Side-chain replacements in a minibinder against a RusA family endodeoxyribonuclease

The surface covered by this binder consisted of one face of a target helix, the loop following it, and a neighbouring stretch near the target's N-terminus. The target was a RusA family crossover junction endodeoxyribonuclease from Paenibacillaceae, and the binder was a 94-residue protein that met it with two helices. All structures and changes in binding described here came from computation, not from experiment.

Target sequence: MTEIYRFTIPSRPRPKGRPRFGRNGRAYTPADTLKYEKLIRETAEASGVTPLESNDIHFAVNVYFRNKTHGDVDNYVKIAQDALNKVAYNDDKQIKHIEGHLYYDADERMEIVISA

Starting binder sequence: DIDEYLTQALIQKVENFIAMSLKSEYMKRRLSEFLKNVHRFMKRLAGEYGFEKELKEFEEIFNKIEAAMNNEKKVKEYLEELKKLLQKVLRLLQ

This is the structural model for those sequences.
Amino acid sequence: MTEIYRFTIPSRPRPKGRPRFGRNGRAYTPADTLKYEKLIRETAEASGVTPLESNDIHFAVNVYFRNKTHGDVDNYVKIAQDALNKVAYNDDKQIKHIEGHLYYDADERMEIVISA
Amino acid sequence: DIDEYLTQALIQKVENFIAMSLKSEYMKRRLSEFLKNVHRFMKRLAGEYGFEKELKEFEEIFNKIEAAMNNEKKVKEYLEELKKLLQKVLRLLQ
């Protein structure tokens, strides 16, 4: 696997929130999730990420928190994968390998590494 | 400031394209997709900060690059213009 993209979102990671239902019964995504997804997308785009044609993508997410008040690591991987659809790949079936790592550090951030 | 961070990242990527060969169809496609990324960012800045003049300046540069895509020398001249525009945007954000 050769590293193709590496970029960092320089703010506290947010996990993929569960869909919620409004008074009209329609499903919606919480605002915190939407804001962080947009931030991931914009950071990738500013870093020059464009869709990969490879069908053997390795997708790694490293999250860093100053304390133990964070969510589960798989939910951070999920928000990053959802955010990069149509940015780093056109079809999530192109992803064959997934890694999620959680660390403690005062500098809270999400780092994404995409290899193919 | 996140928008300053993003603008700095864009400037660095423009510098990288200027330093690379842009003759292959692969690199031309990568540049075209990157310019679409810049366009989305500039539209958001126009909406949030009122940078409508800078959005129009970007769109003019984007059209020039696409029209000149088979002339590497001209493309790199226009990428220098884009770099200067993004440096102006960075100053406006500061």

Each trial made one or more replacements in the binder and was compared with the reference, meaning the best design up to that point.

Trial 1 made the replacement L6Y in the binder's first helix, where the leucine rested against E42, T43 and A46 of the target helix. The change was predicted to be very harmful, and the starting design remained the reference. The variant could not be placed on the target with confidence, so its contacts were unknown. A plausible reading is that the long, rigid tyrosine did not fit a space that suited leucine.

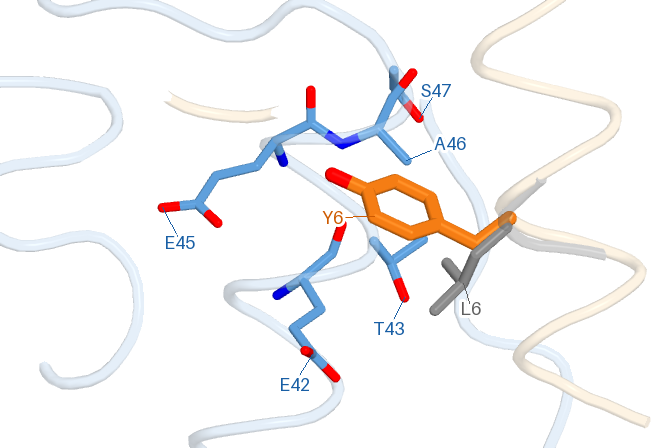
L6Y, with the variant laid onto the reference pose, showing the old side chain in gray, the new one in orange and target residues E42, T43, E45, A46 and S47 in blue. Here and below, any dashes link polar atoms that lie close in one sampled model; the discussion ignores those that don't recur across predictions.

Trial 2 moved one helical turn along to A9L, at an alanine that touched target A46. This was predicted to be very helpful, and the variant became the reference. The leucine kept the same partner, while Y26 in the binder's second helix gained a hydrogen bond to target E3. The larger aliphatic side chain probably buried more surface against the target helix, and may have adjusted how the whole binder sat.

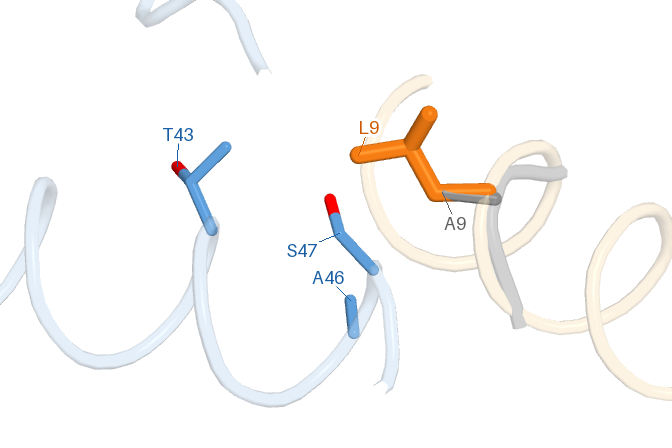
A9L beside target residues T43, A46 and S47.

In trial 3, L6R/E33Q changed the leucine lying on target E42, T43 and A46, along with a second-helix glutamate that contacted target T50. The pair was predicted to be severely harmful and was dropped. No reliable bound arrangement emerged. Arginine could in principle pair with target E42, but burying its charge where leucine had been may have cost more, although the two replacements were not separated here.

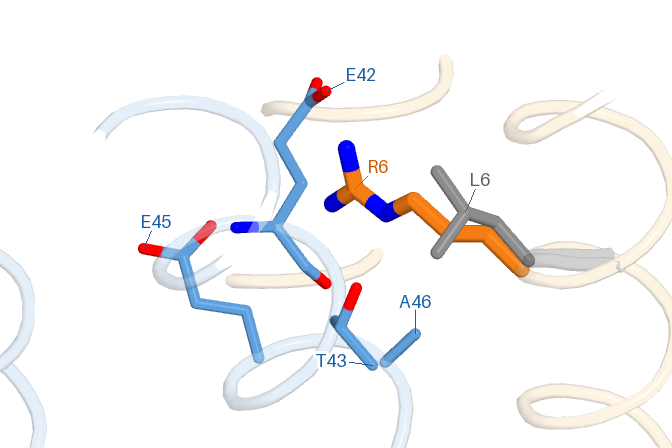
L6R, overlaid on the reference pose, with target residues E42, T43, E45 and A46.

Trial 4, L10A/E33Q, shortened a leucine that lay against target A46 and again neutralized the glutamate beside target T50. The prediction was a helpful change, and both replacements were carried forward. Binder A10 only grazed target A46, Q33 stayed on target T50, and binder N37 lost its hydrogen bonds to the backbone of target E45 and V49. These contacts did not explain the gain, and neither replacement could be credited alone.

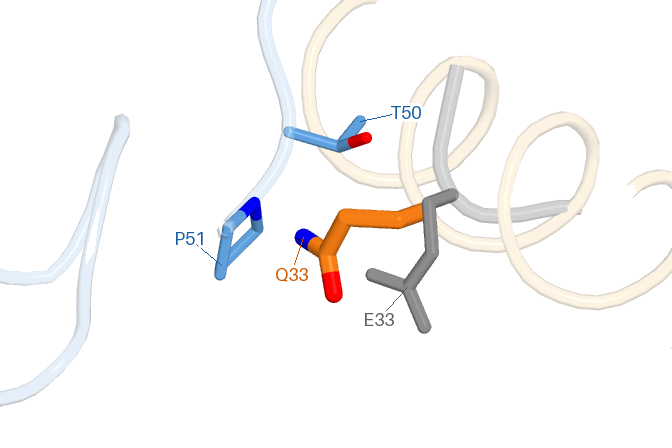
E33Q next to target residues T50 and P51.

Trial 5 introduced L9Y/Y26D, replacing the leucine on target A46 and the tyrosine hydrogen-bonded to target E3. Predicted to be highly harmful, the combination left the reference unchanged. The binder's position was too uncertain for contacts to be read. Aspartate may have been repelled by target E3, and tyrosine may have crowded the target helix.

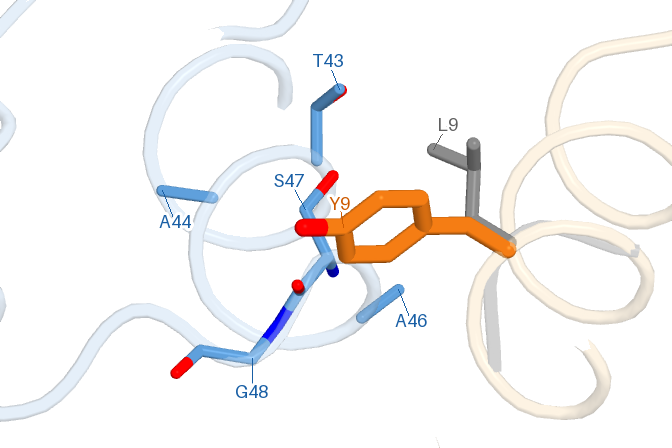
L9Y, superimposed on the reference pose, among target residues T43, A44, A46, S47 and G48.

Trial 6 tested Q33Y/N37H on the second helix, where the glutamine touched target T50 and the asparagine touched target E45. A strongly harmful effect was predicted, so neither was kept. Y33 reached target T50 and P51, and H37 remained on target E45. Elsewhere, however, binder R30 lost a salt bridge to target E3 and binder F34 lost contact with target G48. The two rings may have propped this helix away from the target.

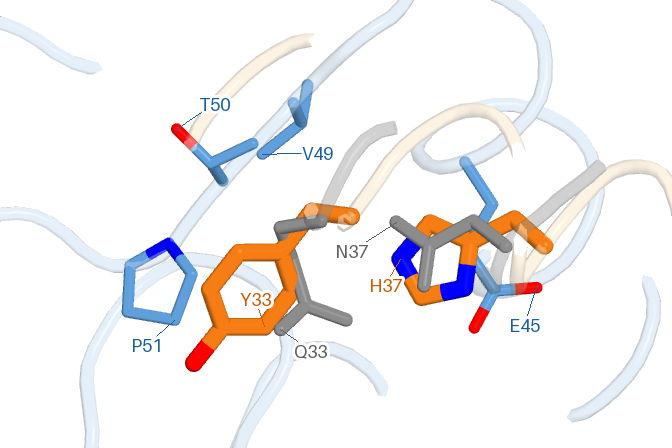
Q33Y and N37H with target residues E45, V49, T50 and P51.

In trial 7, L6S/F41H replaced the leucine on target E42, T43 and A46 and a phenylalanine that only brushed target E42. This variant was predicted to be very harmful and was set aside. It gave no trustworthy placement on the target. Serine would supply little of leucine's nonpolar surface, which suggests, alongside the tyrosine and arginine variants, that binder position 6 needed both moderate size and hydrophobicity. F41H could also have contributed.

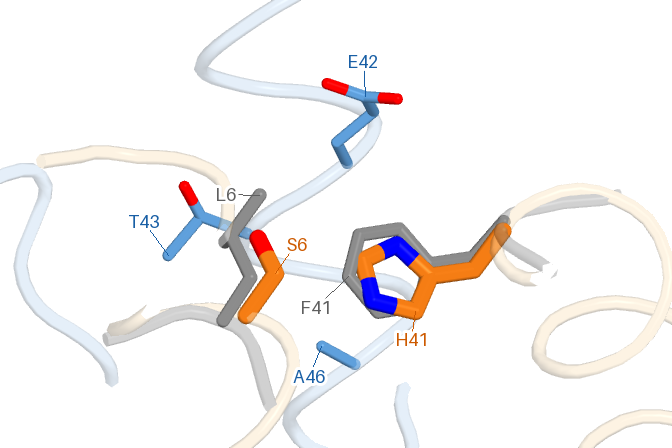
L6S and F41H, laid onto the reference pose, near target residues E42, T43 and A46.

Trial 8 combined D1S/K13A. The aspartate had no lasting contact with the target, whereas the lysine lay against target S47 and G48, where the helix turns into the loop. Together they were predicted to be helpful, and this design became the reference. S1 still had no steady partner, and A13 lightly touched target A46, S47 and G48. Binder R30 lost its salt bridge to target E3 and gained a hydrogen bond to the backbone of target G48. Removing the long lysine perhaps let the binder settle against the loop, though its effect was not isolated from D1S.

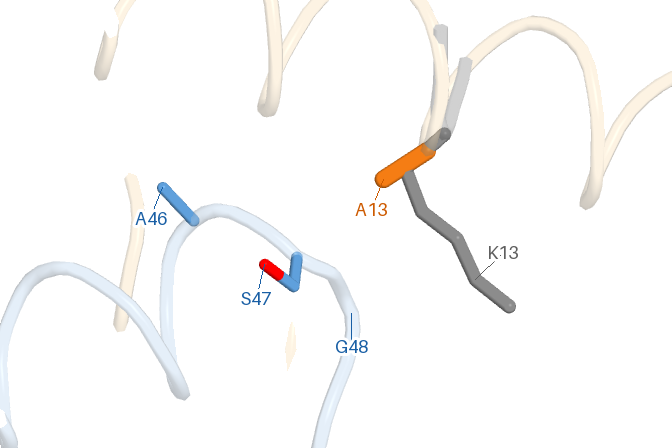
K13A facing target residues A46, S47 and G48.

Trial 9 made the single replacement A10Q, at an alanine whose backbone was hydrogen-bonded to the backbone of target A46. It was predicted to be harmless, with no clear gain, and alanine was retained. Glutamine preserved the bond and added packing against target A46. Because a backbone bond needs no particular side chain, this position probably had some freedom.

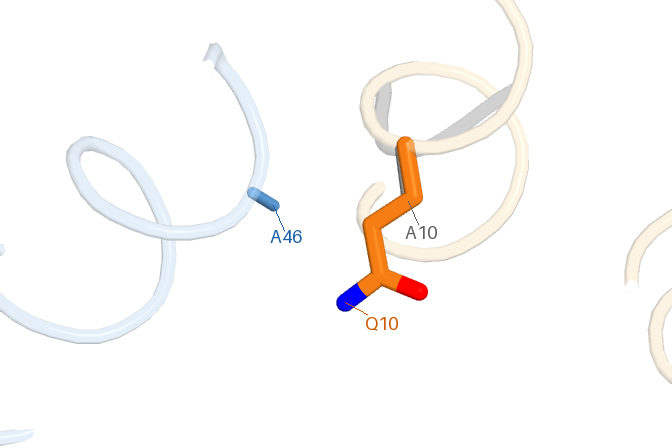
A10Q beside target residue A46.

Trial 10, A10L/R40N, restored leucine at that same backbone contact with target A46 and replaced an arginine that formed a salt bridge with target E45. Predicted binding was about the same, making the pair harmless, and the reference stood. L10 kept the backbone bond and leaned on target A46, while N40 made no steady contact. Either both changes mattered little, or added packing offset the lost salt bridge.

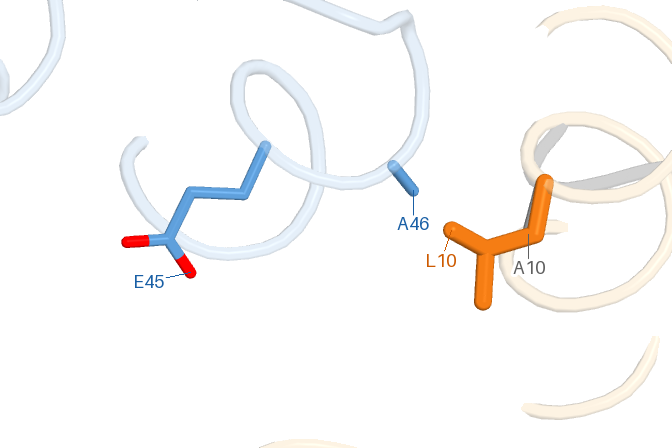
A10L with target residues E45 and A46.

In trial 11, L9Y/N37R enlarged the leucine on target A46 and the asparagine on target E45. The predicted effect was very harmful, and the variant was discarded. Yet Y9 contacted target F7, T43, A46 and S47 and hydrogen-bonded to the backbone of target T8. R37 touched target V87, formed a salt bridge with target E45 and bonded to the backbone of target V49. Binder R44 no longer packed against target E42, but that alone hardly explained so large a drop. Fitting the bulky side chains may have strained the interface, a cost that added contacts would not reveal.

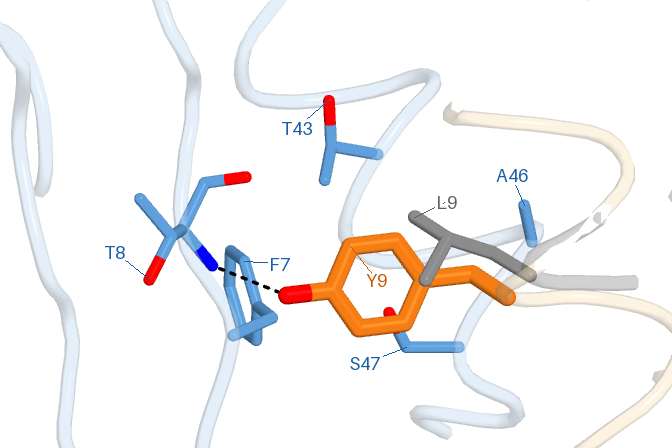
L9Y surrounded by target residues F7, T8, T43, A46 and S47.

Trial 12 used L9Y/R44N, again changing the leucine on target A46. The arginine had packed and formed a salt bridge with target E42, close to the like charge of target K38. This pairing was predicted to be harmful and was not adopted. Y9 made the same contacts as in trial 11 and binder A13 settled against target S47, but N44 scarcely reached target E42. The lost salt bridge may have mattered, although tyrosine at position 9 was now common to three unfavorable variants and was itself a likely burden.

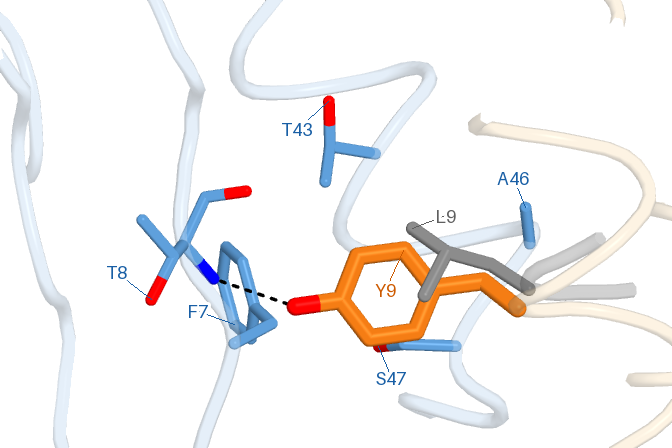
L9Y in the L9Y/R44N variant, with target residues F7, T8, T43, A46 and S47.

Trial 13 examined F34I, at a second-helix phenylalanine resting on target G48. The exchange was predicted to be harmless but no improvement, so phenylalanine stayed. Isoleucine covered target G48 and also touched target T50. Glycine leaves its backbone exposed, and either hydrophobic side chain apparently covered it adequately.

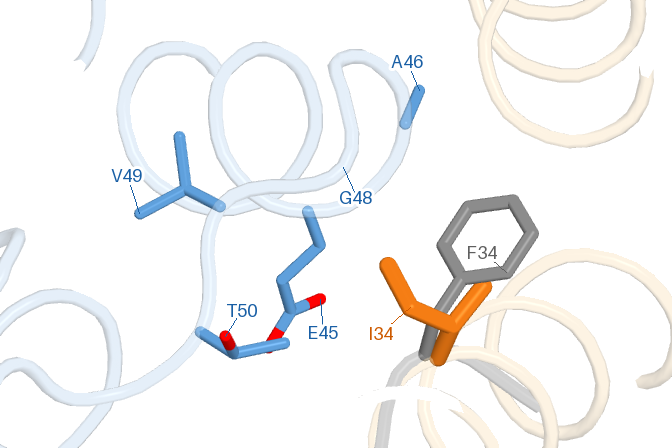
F34I near target residues E45, A46, G48, V49 and T50.

Trial 14 introduced A10R/Y26R. The alanine held the backbone bond to target A46, while the tyrosine hydrogen-bonded to target E3 and lay against both E3 and E53. The two arginines were predicted to be harmful, and the reference was kept. R10 preserved the backbone bond and packed against target A46. R26 formed salt bridges with target E3 and E53 and bonded to the backbone of target P51. Binder R30 also paired with target E3, giving up its hydrogen bonds to target G48 and T50. At target E45, binder N37 gained a hydrogen bond while binder R40 lost its salt bridge. The new charge pairs, which compete with water, possibly failed to repay the disturbed contacts along the loop.

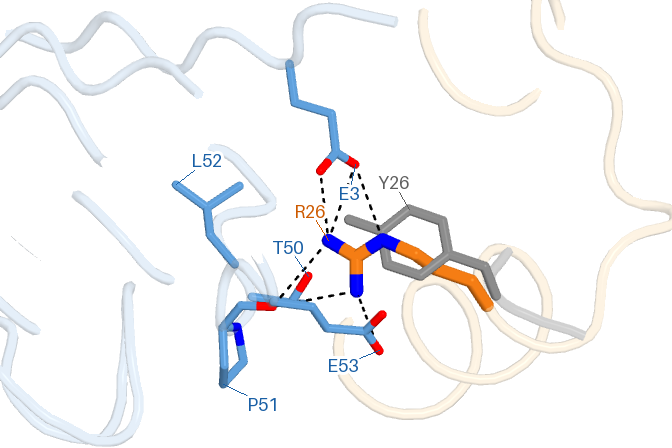
Y26R with target residues E3, T50, P51, L52 and E53.

In trial 15, R40K/N71D changed the arginine paired with target E45 and a loop asparagine with no steady target contact. These were predicted to be harmless, leaving the reference as it was. Lysine maintained the salt bridge, and D71 found no lasting partner. Either positive side chain seemed able to serve at binder position 40.

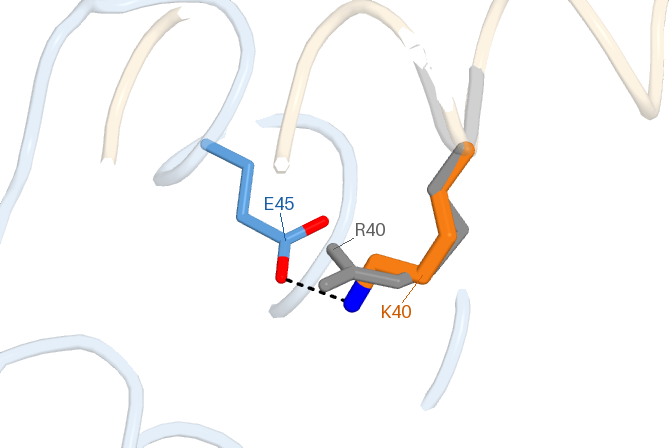
R40K opposite target residue E45.

Trial 16 made A19S/Q33R, at a first-helix alanine without a stable target contact and the glutamine on target T50. The prediction was again close to the reference, so the pair was harmless but not carried forward. S19 remained unengaged, while R33 lay along target T50 and P51 and hydrogen-bonded to the backbone of target K86. The cost of ordering a flexible arginine may have cancelled the value of its longer reach.

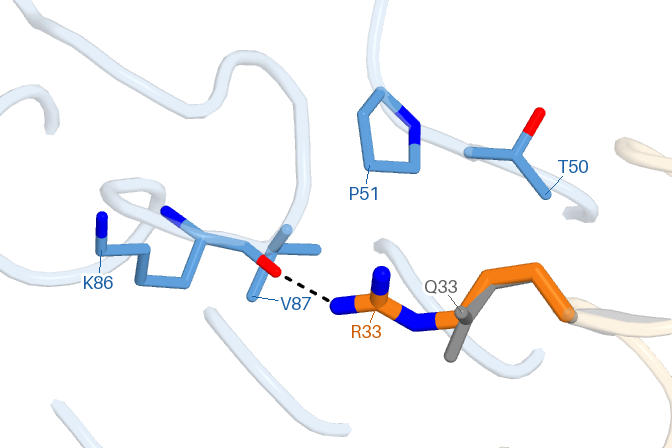
Q33R alongside target residues T50, P51, K86 and V87.

The best design overall was the one from trial 8, carrying D1S/A9L/L10A/K13A/E33Q. It was predicted to bind far better than the starting design, and its interface was modelled with confidence.

Final binder sequence: SIDEYLTQLAIQAVENFIAMSLKSEYMKRRLSQFLKNVHRFMKRLAGEYGFEKELKEFEEIFNKIEAAMNNEKKVKEYLEELKKLLQKVLRLLQ

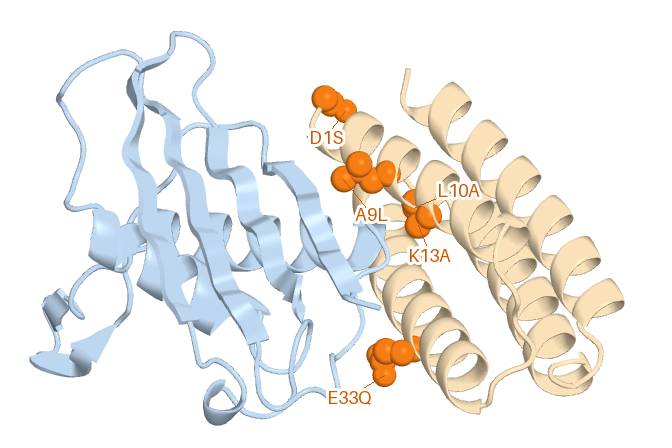
The whole final complex, with the target in pale blue, the binder in pale orange and the side chains that differ from the start as orange spheres.

Against the target helix, the predictions favored medium-sized aliphatic side chains around A46: leucine at binder position 6, and leucine at position 9, the only replacement that helped when made alone. Binder I2 and Y5, which were never varied, extended this patch to target T8, P10 and L39. Binder position 10 contributed a backbone hydrogen bond and accepted alanine or glutamine, as well as leucine in a paired change. Alanine was preferred to lysine at position 13, with the caveat that it arrived together with D1S.

On the binder's second helix, the favored arrangement had Y26 against target E3 and E53, R29 paired with target E53, and R30 hydrogen-bonded to target Y5, G48 and T50. Glutamine or arginine served at position 33, and phenylalanine or isoleucine at position 34. Binder N37 lay on target E45, while positive residues at positions 40 and 44 met target E45 and E42, although the charge at 40 appeared dispensable when accompanied by A10L.

The predictions disfavored variants with aromatic, charged or small polar residues at binder position 6, tyrosine at 9, either charge at 26, or rings at 33 and 37 together, as well as those carrying N37R or R44N. Apart from L6Y, these warnings came from paired replacements. Overall, the predictions favored a close fit to the target's helix and loop over larger side chains that merely reached more residues.